Reading mutations at a minibinder interface

The target was a cytoplasmic protein, or possibly one domain of it. Its binding site was mostly helical and combined nonpolar side chains with charged ones.

Target sequence: MVQIEPESITAVVNRLRRAQGQIGGVLRMIEEGRDCQDIVTQLAAVSRAVDRAGFAVIAAGLKQCLIESDGADTLDTKTMEKLFLSLA

Starting sequence of the 90-residue minibinder: SEEEKLKAKKLAKRIFLVFLKRLEGHFIGVPEEERKKAYRGLKKYVEESDEFDEERFEEILDKYVDDEEFREDYREYFEDFIKLWKVVSQ

Backbone model:
């Protein structure tokens, strides 16, 4: 069983909340008729924020899997690798 | 379980490098050559090292890129990677 630790949950939530705020900013830029370049630049920032949350989730999951497999002879790296590839 | 530890270390590095590459591609406000050089320097550091510290990471970033937002985003990835690395190295 893989569950995210409380500290890791906080980091993921904070990064997702940052992305959420940035999406709101993009919506406002569109409503205001801002230049396309400004909007695309902010969308790139949204993508970076989501990716940051994604890495945090994957890292936390791998960390927890290793902790729960303490002394175990098999790490489920294939499952973690599949999750990783889904973001690539 | 040294073989499992090695597999976990390789996976942690692979995951980290994929996200660093994605970040490099998304920073369109930083000149492409600077972004690519920073990524290559960090990739070499990650691939060739078994221990990691924030000062060395920052030194590599300082060499190639002045942009603070770029550096902060990479720094935040490294912070998460360091936490992961401590676990896979136990």
């Amino acid at each position: 069983m893989v569950q995210i630790e409380p500290e890791s949950i906080t980091a993921v939530v904070n990064r997702l909340r940052r992305a959420q705020g940035q999406i709101g900013g993009v919506l406002r830029m569109i409503e205001e008729g801002r230049d396309c370049q400004d909007i695309v630049t902010q969308l790139a920032a949204v993508s970076r924020a989501v990716d940051r949350a994604g890495f945090a989730v994957i890292a936390a999951g791998l960390k927890q899997c290793l902790i729960e497999s303490d002394g175990a002879d098999t790490l489920d790296t294939k499952t973690m690798e599949k999750l990783f590839l889904s973001l690539a | 379980s040294e073989e499992e530890k090695l597999k976990a270390k390789k996976l942690a590095k692979r995951i980290f490098l994929v996200f660093l590459k994605r970040l490099e591609g998304h920073f369109i406000g930083v000149p492409e050559e600077e972004r690519k050089k920073a990524y290559r320097g960090l990739k070499k550091y990650v691939e060739e090292s078994d221990e990691f510290d924030e000062e060395r990471f920052e030194e590599i970033l300082d060499k190639y890129v002045d942009d603070e937002e770029f550096r902060e985003d990479y720094r935040e990835y490294f912070e998460d990677f360091i936490k992961l690395w401590k676990v896979v190295s136990q």

All structures and outcomes here were model-based predictions, untested by experiment.

The binder initially engaged the site mainly through its first and fourth helices. Each variant added binder mutations to the current lead, the best design up to that point, and was compared with it.

The first variant combined p.Glu4Ile, p.Leu11Tyr, p.Phe16Arg and p.Leu23Val, and the predicted verdict was a severely impaired binder. No reliable bound structure emerged. Binder Leu11 had rested against target Leu62, Thr77 and Glu81, and binder Phe16 against target Phe55. Extra bulk or charge there may have disrupted packing.

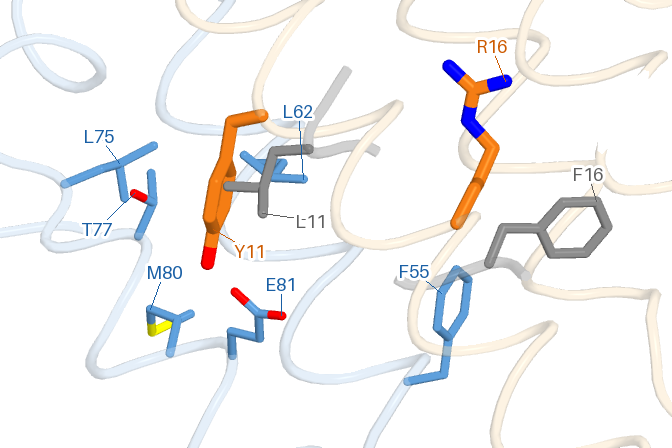
Mutations p.Leu11Tyr and p.Phe16Arg, with old side chains gray, new ones orange and target residues, including Phe55 and Leu62, blue. Only one of the repeated predictions is pictured each time, with dashes for its possible hydrogen bonds; only those that persist from model to model count as bonds in the text.

The binder carrying p.His26Leu, p.Phe52Ile and p.Leu84Val was predicted to outperform the starting design and became the current lead. Binder Leu26 kept the backbone hydrogen bond to target Arg48 and added packing against target Ser47, suggesting that a nonpolar group suited this spot. Binder Val84 retained target Ala59 and Leu62 but lost Lys63, while binder position 52 made no lasting contact before or after.

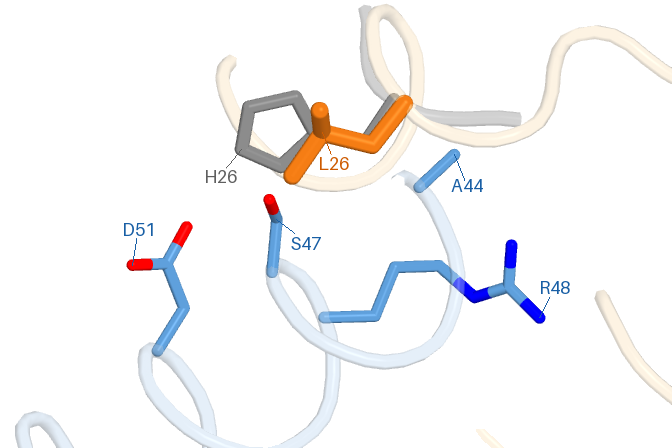
Mutation p.His26Leu beside target Ser47 and Arg48.

The sequence containing p.Glu4Lys and p.Phe19Lys was expected to bind more loosely. Binder Phe19 had covered target Asp51, Gly54, Phe55, Ile58 and Phe84, whereas lysine reached only Phe55 and Ala88. A flexible, charged chain was probably a poor substitute for the ring. Binder Lys4 touched target Asp73 without forming a salt bridge.

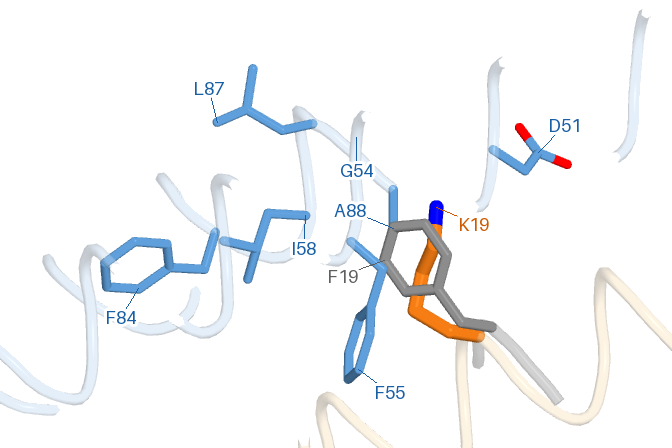
Mutation p.Phe19Lys near target Phe55, Ile58 and Ala88.

The modelled interface after p.Phe19Tyr and p.Leu26Val was plausibly about as stable as before, so the current lead stayed. Binder Tyr19 still met target Asp51, Phe55 and Ile58, suggesting that another aromatic ring could serve. Binder Val26 kept its packing against target Arg48 but lost the hydrogen bond.

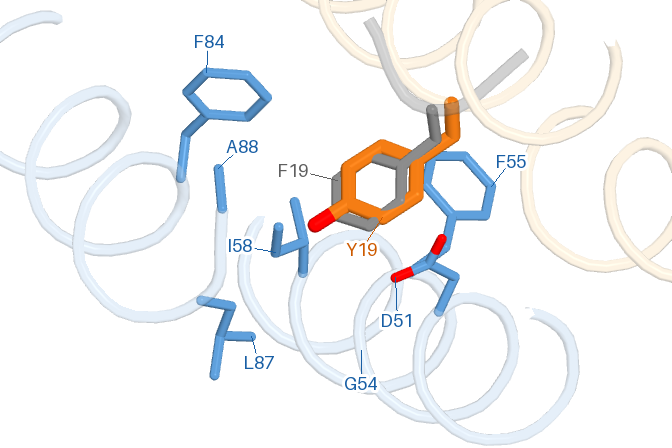
Mutation p.Phe19Tyr near target Asp51, Phe55 and Ile58.

With p.Ala8Val, p.Phe19Leu and p.Phe27Asp, the predicted association deteriorated. Binder Val8 packed against target Leu66 and Leu75, but binder Leu19 gave up target Asp51, Gly54 and Ile58. Binder Asp27 formed a salt bridge with target Arg48 while binder Glu69 lost its own, so the new charge may have added little.

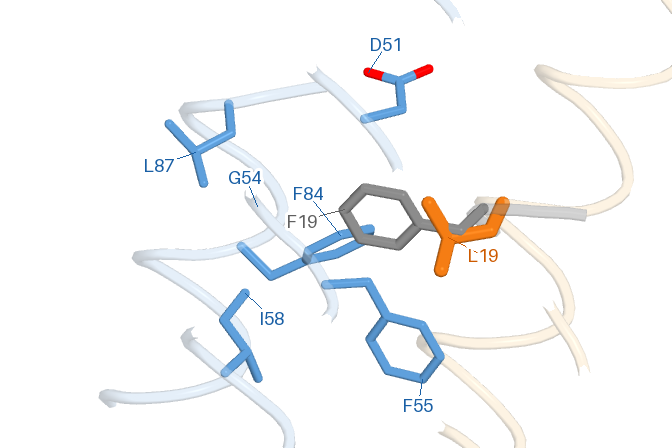
Mutation p.Phe19Leu near target Phe55, Ile58 and Phe84.

For p.Glu4Phe, p.Lys7Arg, p.Ile15Leu and p.Val88Ile, the computed verdict was an improved binder, and all were carried forward. Binder Glu4 had sat near the similarly charged target Asp73. Phenylalanine removed that likely repulsion and spread across target Leu66, Gly71, Ala72, Asp73 and Leu75. Binder Arg7 settled against target Thr77, binder Leu15 shifted toward target Phe84 and Leu85, and binder Ile88 retained target Leu66. Their contributions could not be separated.

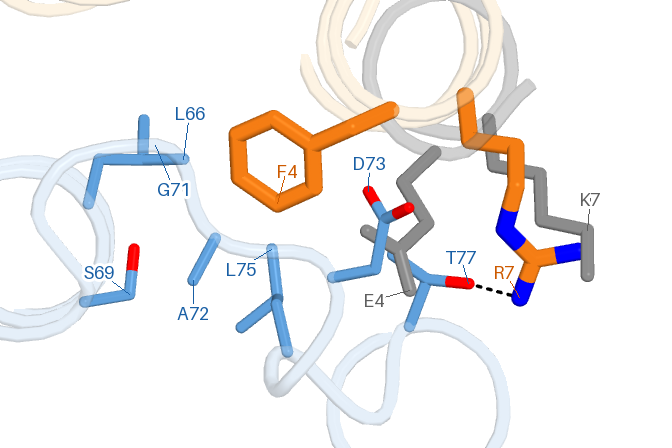
Mutations p.Glu4Phe and p.Lys7Arg near target Leu66, Asp73 and Thr77.

The binder carrying p.Ile28Asp and p.Val87Asp fell far short of the current lead in predicted binding and could not be placed reliably on the target. Binder Ile28, in a loop, had touched target Thr41 and Ala44, and binder Val87 had touched target Lys63. Aspartate is costly to strip of water, which may have outweighed any attraction to that lysine.

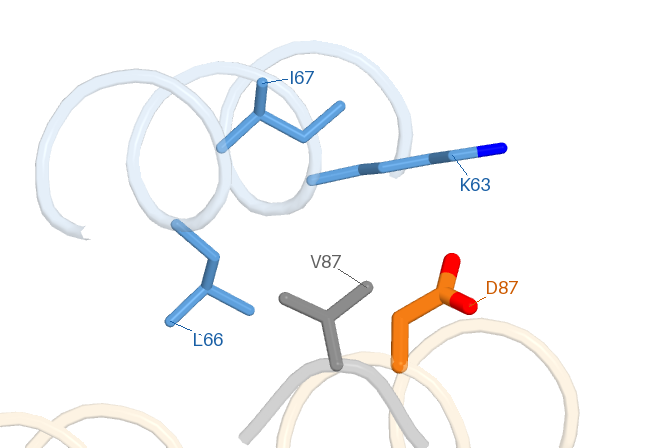
Mutation p.Val87Asp near target Lys63, Leu66 and Ile67.

The sequence containing p.Leu15Gln, p.Leu26Lys, p.Glu69Arg and p.Phe81Ile was predicted to bind far more loosely, again without a dependable complex. Binder Leu26 and Glu69 had both engaged target Arg48, so positive replacements may have repelled it. Packing of binder Leu15 against target Phe84, and of binder Phe81 against target Phe55, may also have suffered.

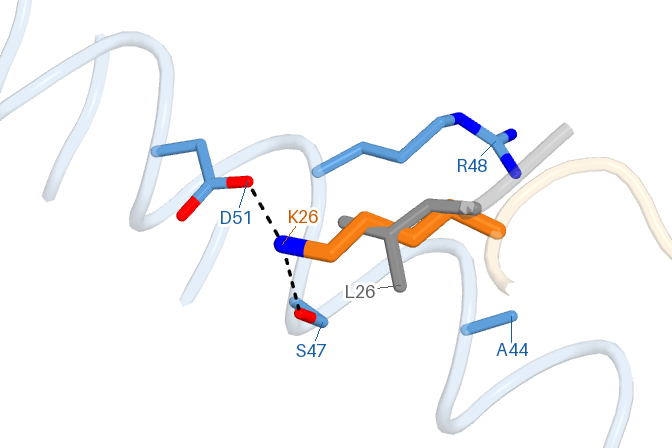
Mutation p.Leu26Lys near target Arg48 and Asp51.

After p.Ser1His, p.Phe27Thr, p.Phe81Trp and p.Val84Ile, the modelled interface was plausibly less stable. Binder Thr27 only grazed target Arg48, and binder Trp81 only grazed target Phe55, where the phenylalanines had packed. A larger ring thus did not ensure closer contact. Binder Ile84 kept valine's partners, target Ala59 and Leu62.

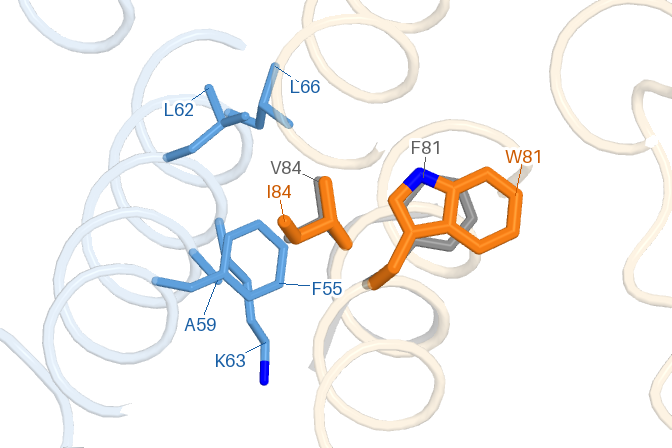
Mutations p.Val84Ile and p.Phe81Trp near target Phe55, Ala59 and Leu62.

With p.Ser1His and p.Arg7Asn, the computed association weakened. Binder position 1 hardly met the target with either side chain. Binder Asn7 lost most of arginine's contact with target Thr77, making its shorter reach the likelier cause.

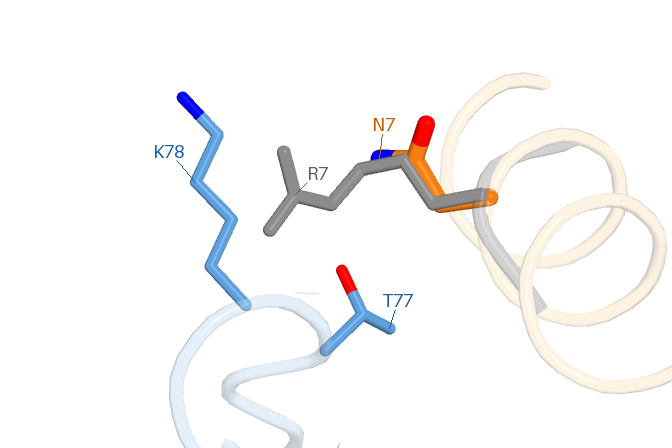
Mutation p.Arg7Asn beside target Thr77 and Lys78.

For p.Arg7Lys and p.Leu11Ile, the predicted verdict was an impaired binder. Binder Lys7 kept the positive charge yet scarcely reached target Thr77, hinting that arginine's shape mattered too. Binder position 11 also traded target Glu81 for Thr77, so either mutation could have been responsible.

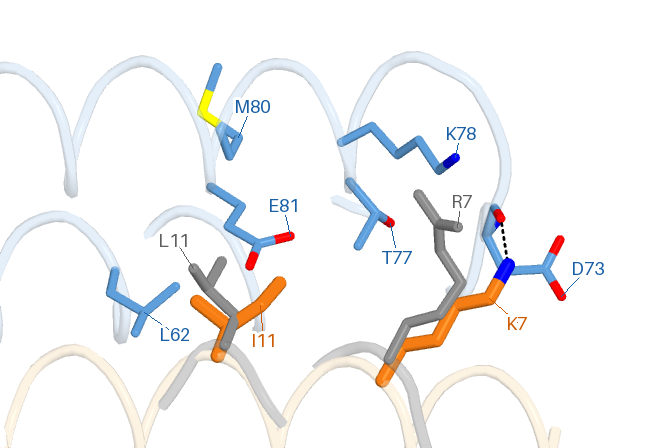
Mutations p.Leu11Ile and p.Arg7Lys near target Thr77 and Glu81.

The binder carrying p.Phe19Leu, p.Phe27Glu and p.Ile88Leu was predicted to underperform the current lead. Binder Leu19 again missed target Gly54 and Ile58, which a flat ring apparently reached better. Binder Glu27 only brushed target Arg48 despite their opposite charges, and binder Leu88 largely withdrew from target Leu66.

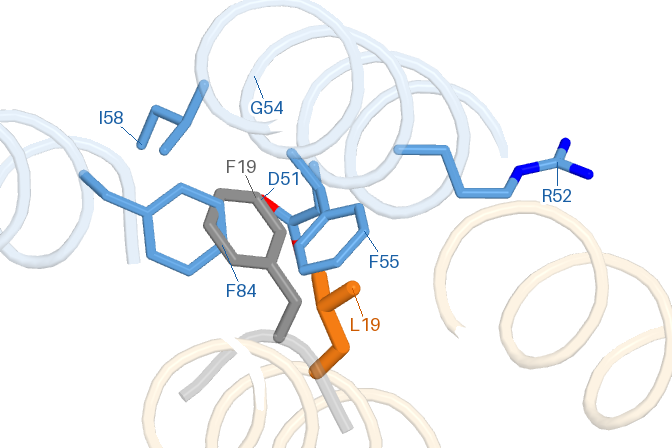
Mutation p.Phe19Leu near target Gly54, Phe55 and Ile58.

The sequence containing p.Phe4Ala, p.Leu15Tyr, p.Glu76Trp and p.Asp80Gln was expected to bind more loosely. Binder Tyr15 gained hydrogen bonds to the backbone of target Phe55 and Ala59. However, binder Ala4 kept only target Ala72 and Asp73, and binder positions 76 and 80 lost their salt bridges to target Arg52 and Arg15, respectively. These losses may have exceeded any gain.

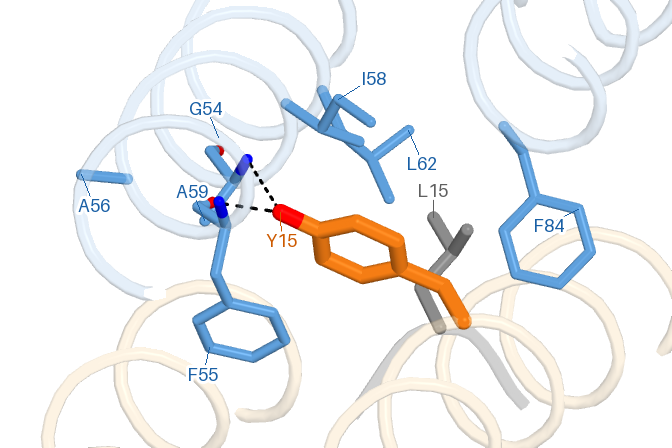
Mutation p.Leu15Tyr near target Phe55, Ala59 and Phe84.

The modelled interface after p.Leu23Ser and p.Phe70Met was plausibly more stable, and this variant became the current lead. Binder Ser23 touched target Arg48 less than leucine had, and binder position 70 had no persistent target contact either way. Elsewhere, packing was both gained and lost. The contacts did not explain the improvement.

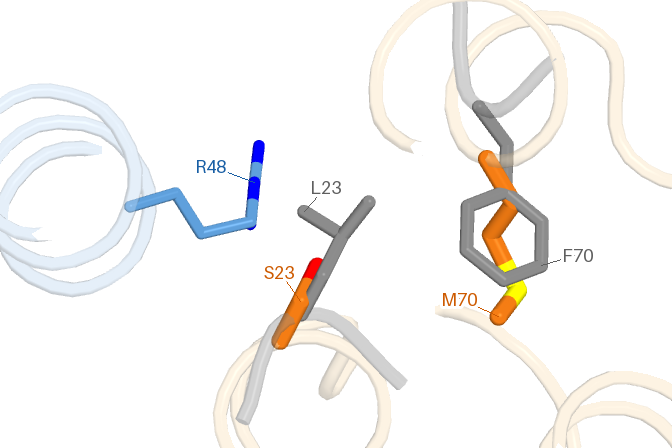
Mutations p.Leu23Ser and p.Phe70Met with target Arg48.

With p.Ala8Met and p.Phe27Arg, the predicted association improved, and both were kept. Binder Ala8 had scarcely reached target Leu66, whereas the longer methionine packed against it and target Glu81, perhaps filling spare room. Binder Arg7 also gained a salt bridge to that glutamate. Binder Arg27 lay against target Arg48 despite their like charges, so it may have been merely tolerated.

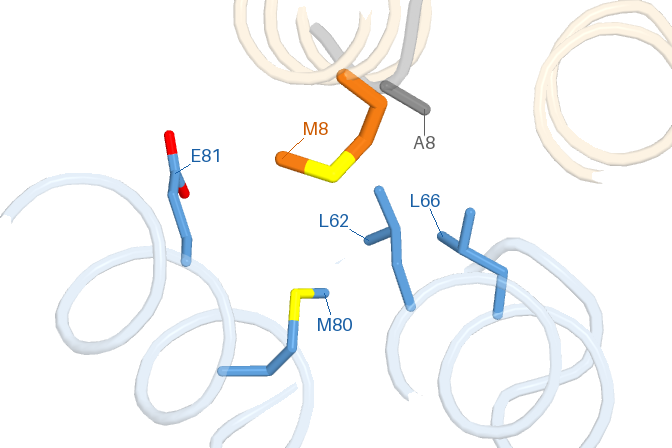
Mutation p.Ala8Met near target Leu62, Leu66 and Glu81.

For p.Arg7Asn, p.Leu26Gln and p.Ile88Tyr, the computed verdict was an impaired binder. Binder Asn7 lost arginine's salt bridges to target Asp73 and Glu81. Binder Gln26 exchanged leucine's contacts for hydrogen bonds to target Ser47 and Asp51, and binder Tyr88 hydrogen-bonded to the backbone of target Leu62 and Leu66. Such bonds replace ones made with water and may have offered little compensation.

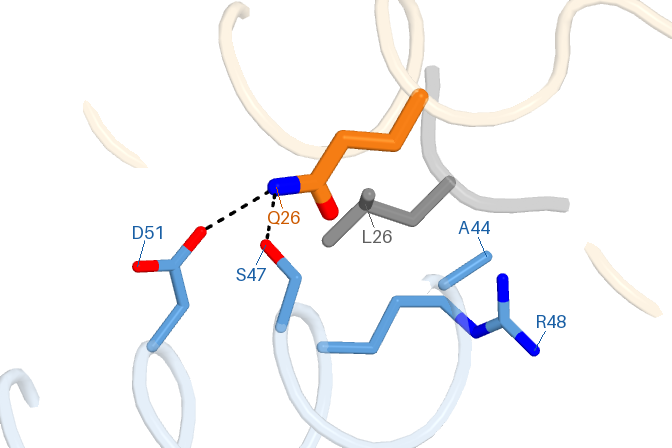
Mutation p.Leu26Gln near target Ser47, Arg48 and Asp51.

The binder carrying p.Arg7Lys, p.Leu11Ala, p.Phe19Ala and p.Tyr77Lys greatly underperformed the current lead in predicted binding. Binder Ala11 lost target Glu81, Phe84 and Leu85, and binder Ala19 lost target Asp51, Gly54 and Ile58. Binder Lys7 bridged only to target Asp73. Binder Lys77 gained a salt bridge to target Asp51 but released target Arg52. The widespread loss of packing probably dominated.

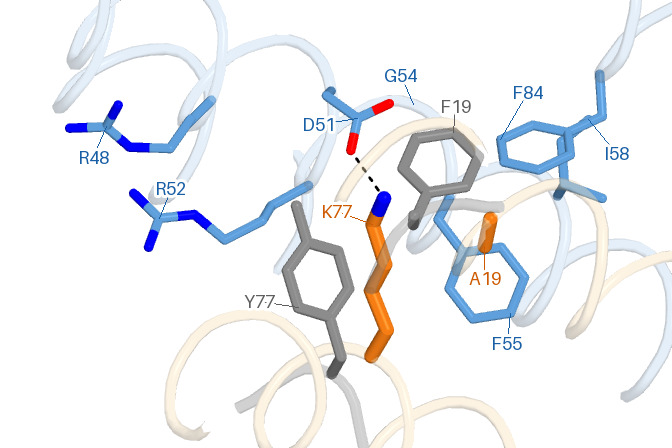
Mutations p.Tyr77Lys and p.Phe19Ala near target Asp51, Arg52 and Phe55.

After p.Phe16Ile, p.Tyr77Trp and p.Val84Thr, the modelled interface appeared far less stable. Binder Ile16 and Trp77 still touched target Phe55, but tyrosine's hydrogen bond to the backbone of target Arg52 was gone. The more polar binder Thr84 kept only target Ala59. Binder Phe19 also slipped off target Gly54 and Ile58, suggesting a wider disturbance of the fit.

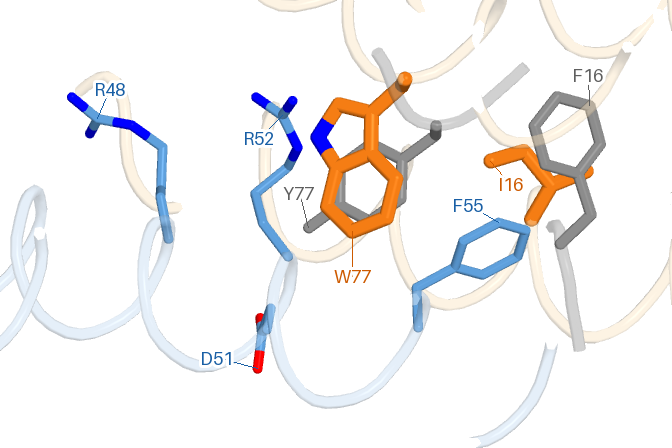
Mutations p.Tyr77Trp and p.Phe16Ile near target Arg52 and Phe55.

The best design overall carried p.Glu4Phe, p.Lys7Arg, p.Ala8Met, p.Ile15Leu, p.Leu23Ser, p.His26Leu, p.Phe27Arg, p.Phe52Ile, p.Phe70Met, p.Leu84Val and p.Val88Ile. It was predicted to bind far better than the starting design, with a confidently modelled interface.

Final sequence: SEEFKLRMKKLAKRLFLVFLKRSEGLRIGVPEEERKKAYRGLKKYVEESDEIDEERFEEILDKYVDDEEMREDYREYFEDFIKVWKVISQ

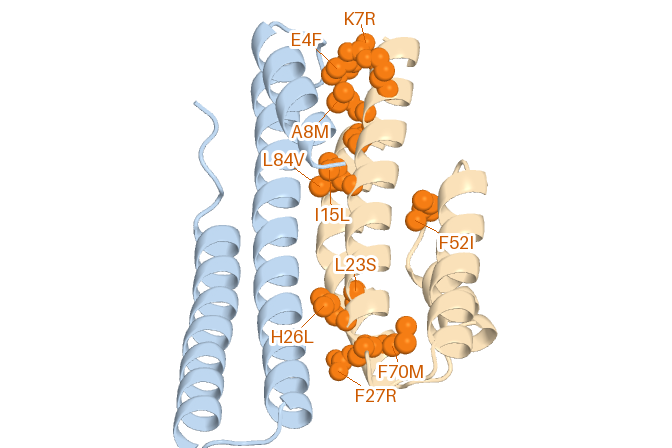
The final complex, with the target pale blue, the binder pale orange and side chains that differ from the start as orange spheres.

Because mutations always came in groups, the preferences at single positions remained inferences. At the center, the predictions favored aromatic binder residues around target Phe55: Phe16, Tyr77, Phe81 and a phenylalanine or tyrosine at position 19. Along the binder's first helix, they favored Phe4 and Met8 against target Leu66, leucines at binder positions 11 and 15 against target Phe84, and a nonpolar residue at binder position 26 against target Arg48. On the fourth helix, binder Val84, Val87 and Ile88 suited the target surface from Ala59 to Ile67.

The favored design also paired binder Arg7 with target Asp73 and Glu81, binder Arg22 with target Asp51, and binder Glu76 with target Arg52. The predictions disfavored variants that removed the ring at binder position 19, replaced binder Arg7, put tryptophan at binder positions 77 or 81, or introduced acids at binder positions 27, 28 or 87. They generally favored keeping close packing over trading it for a new hydrogen bond or salt bridge.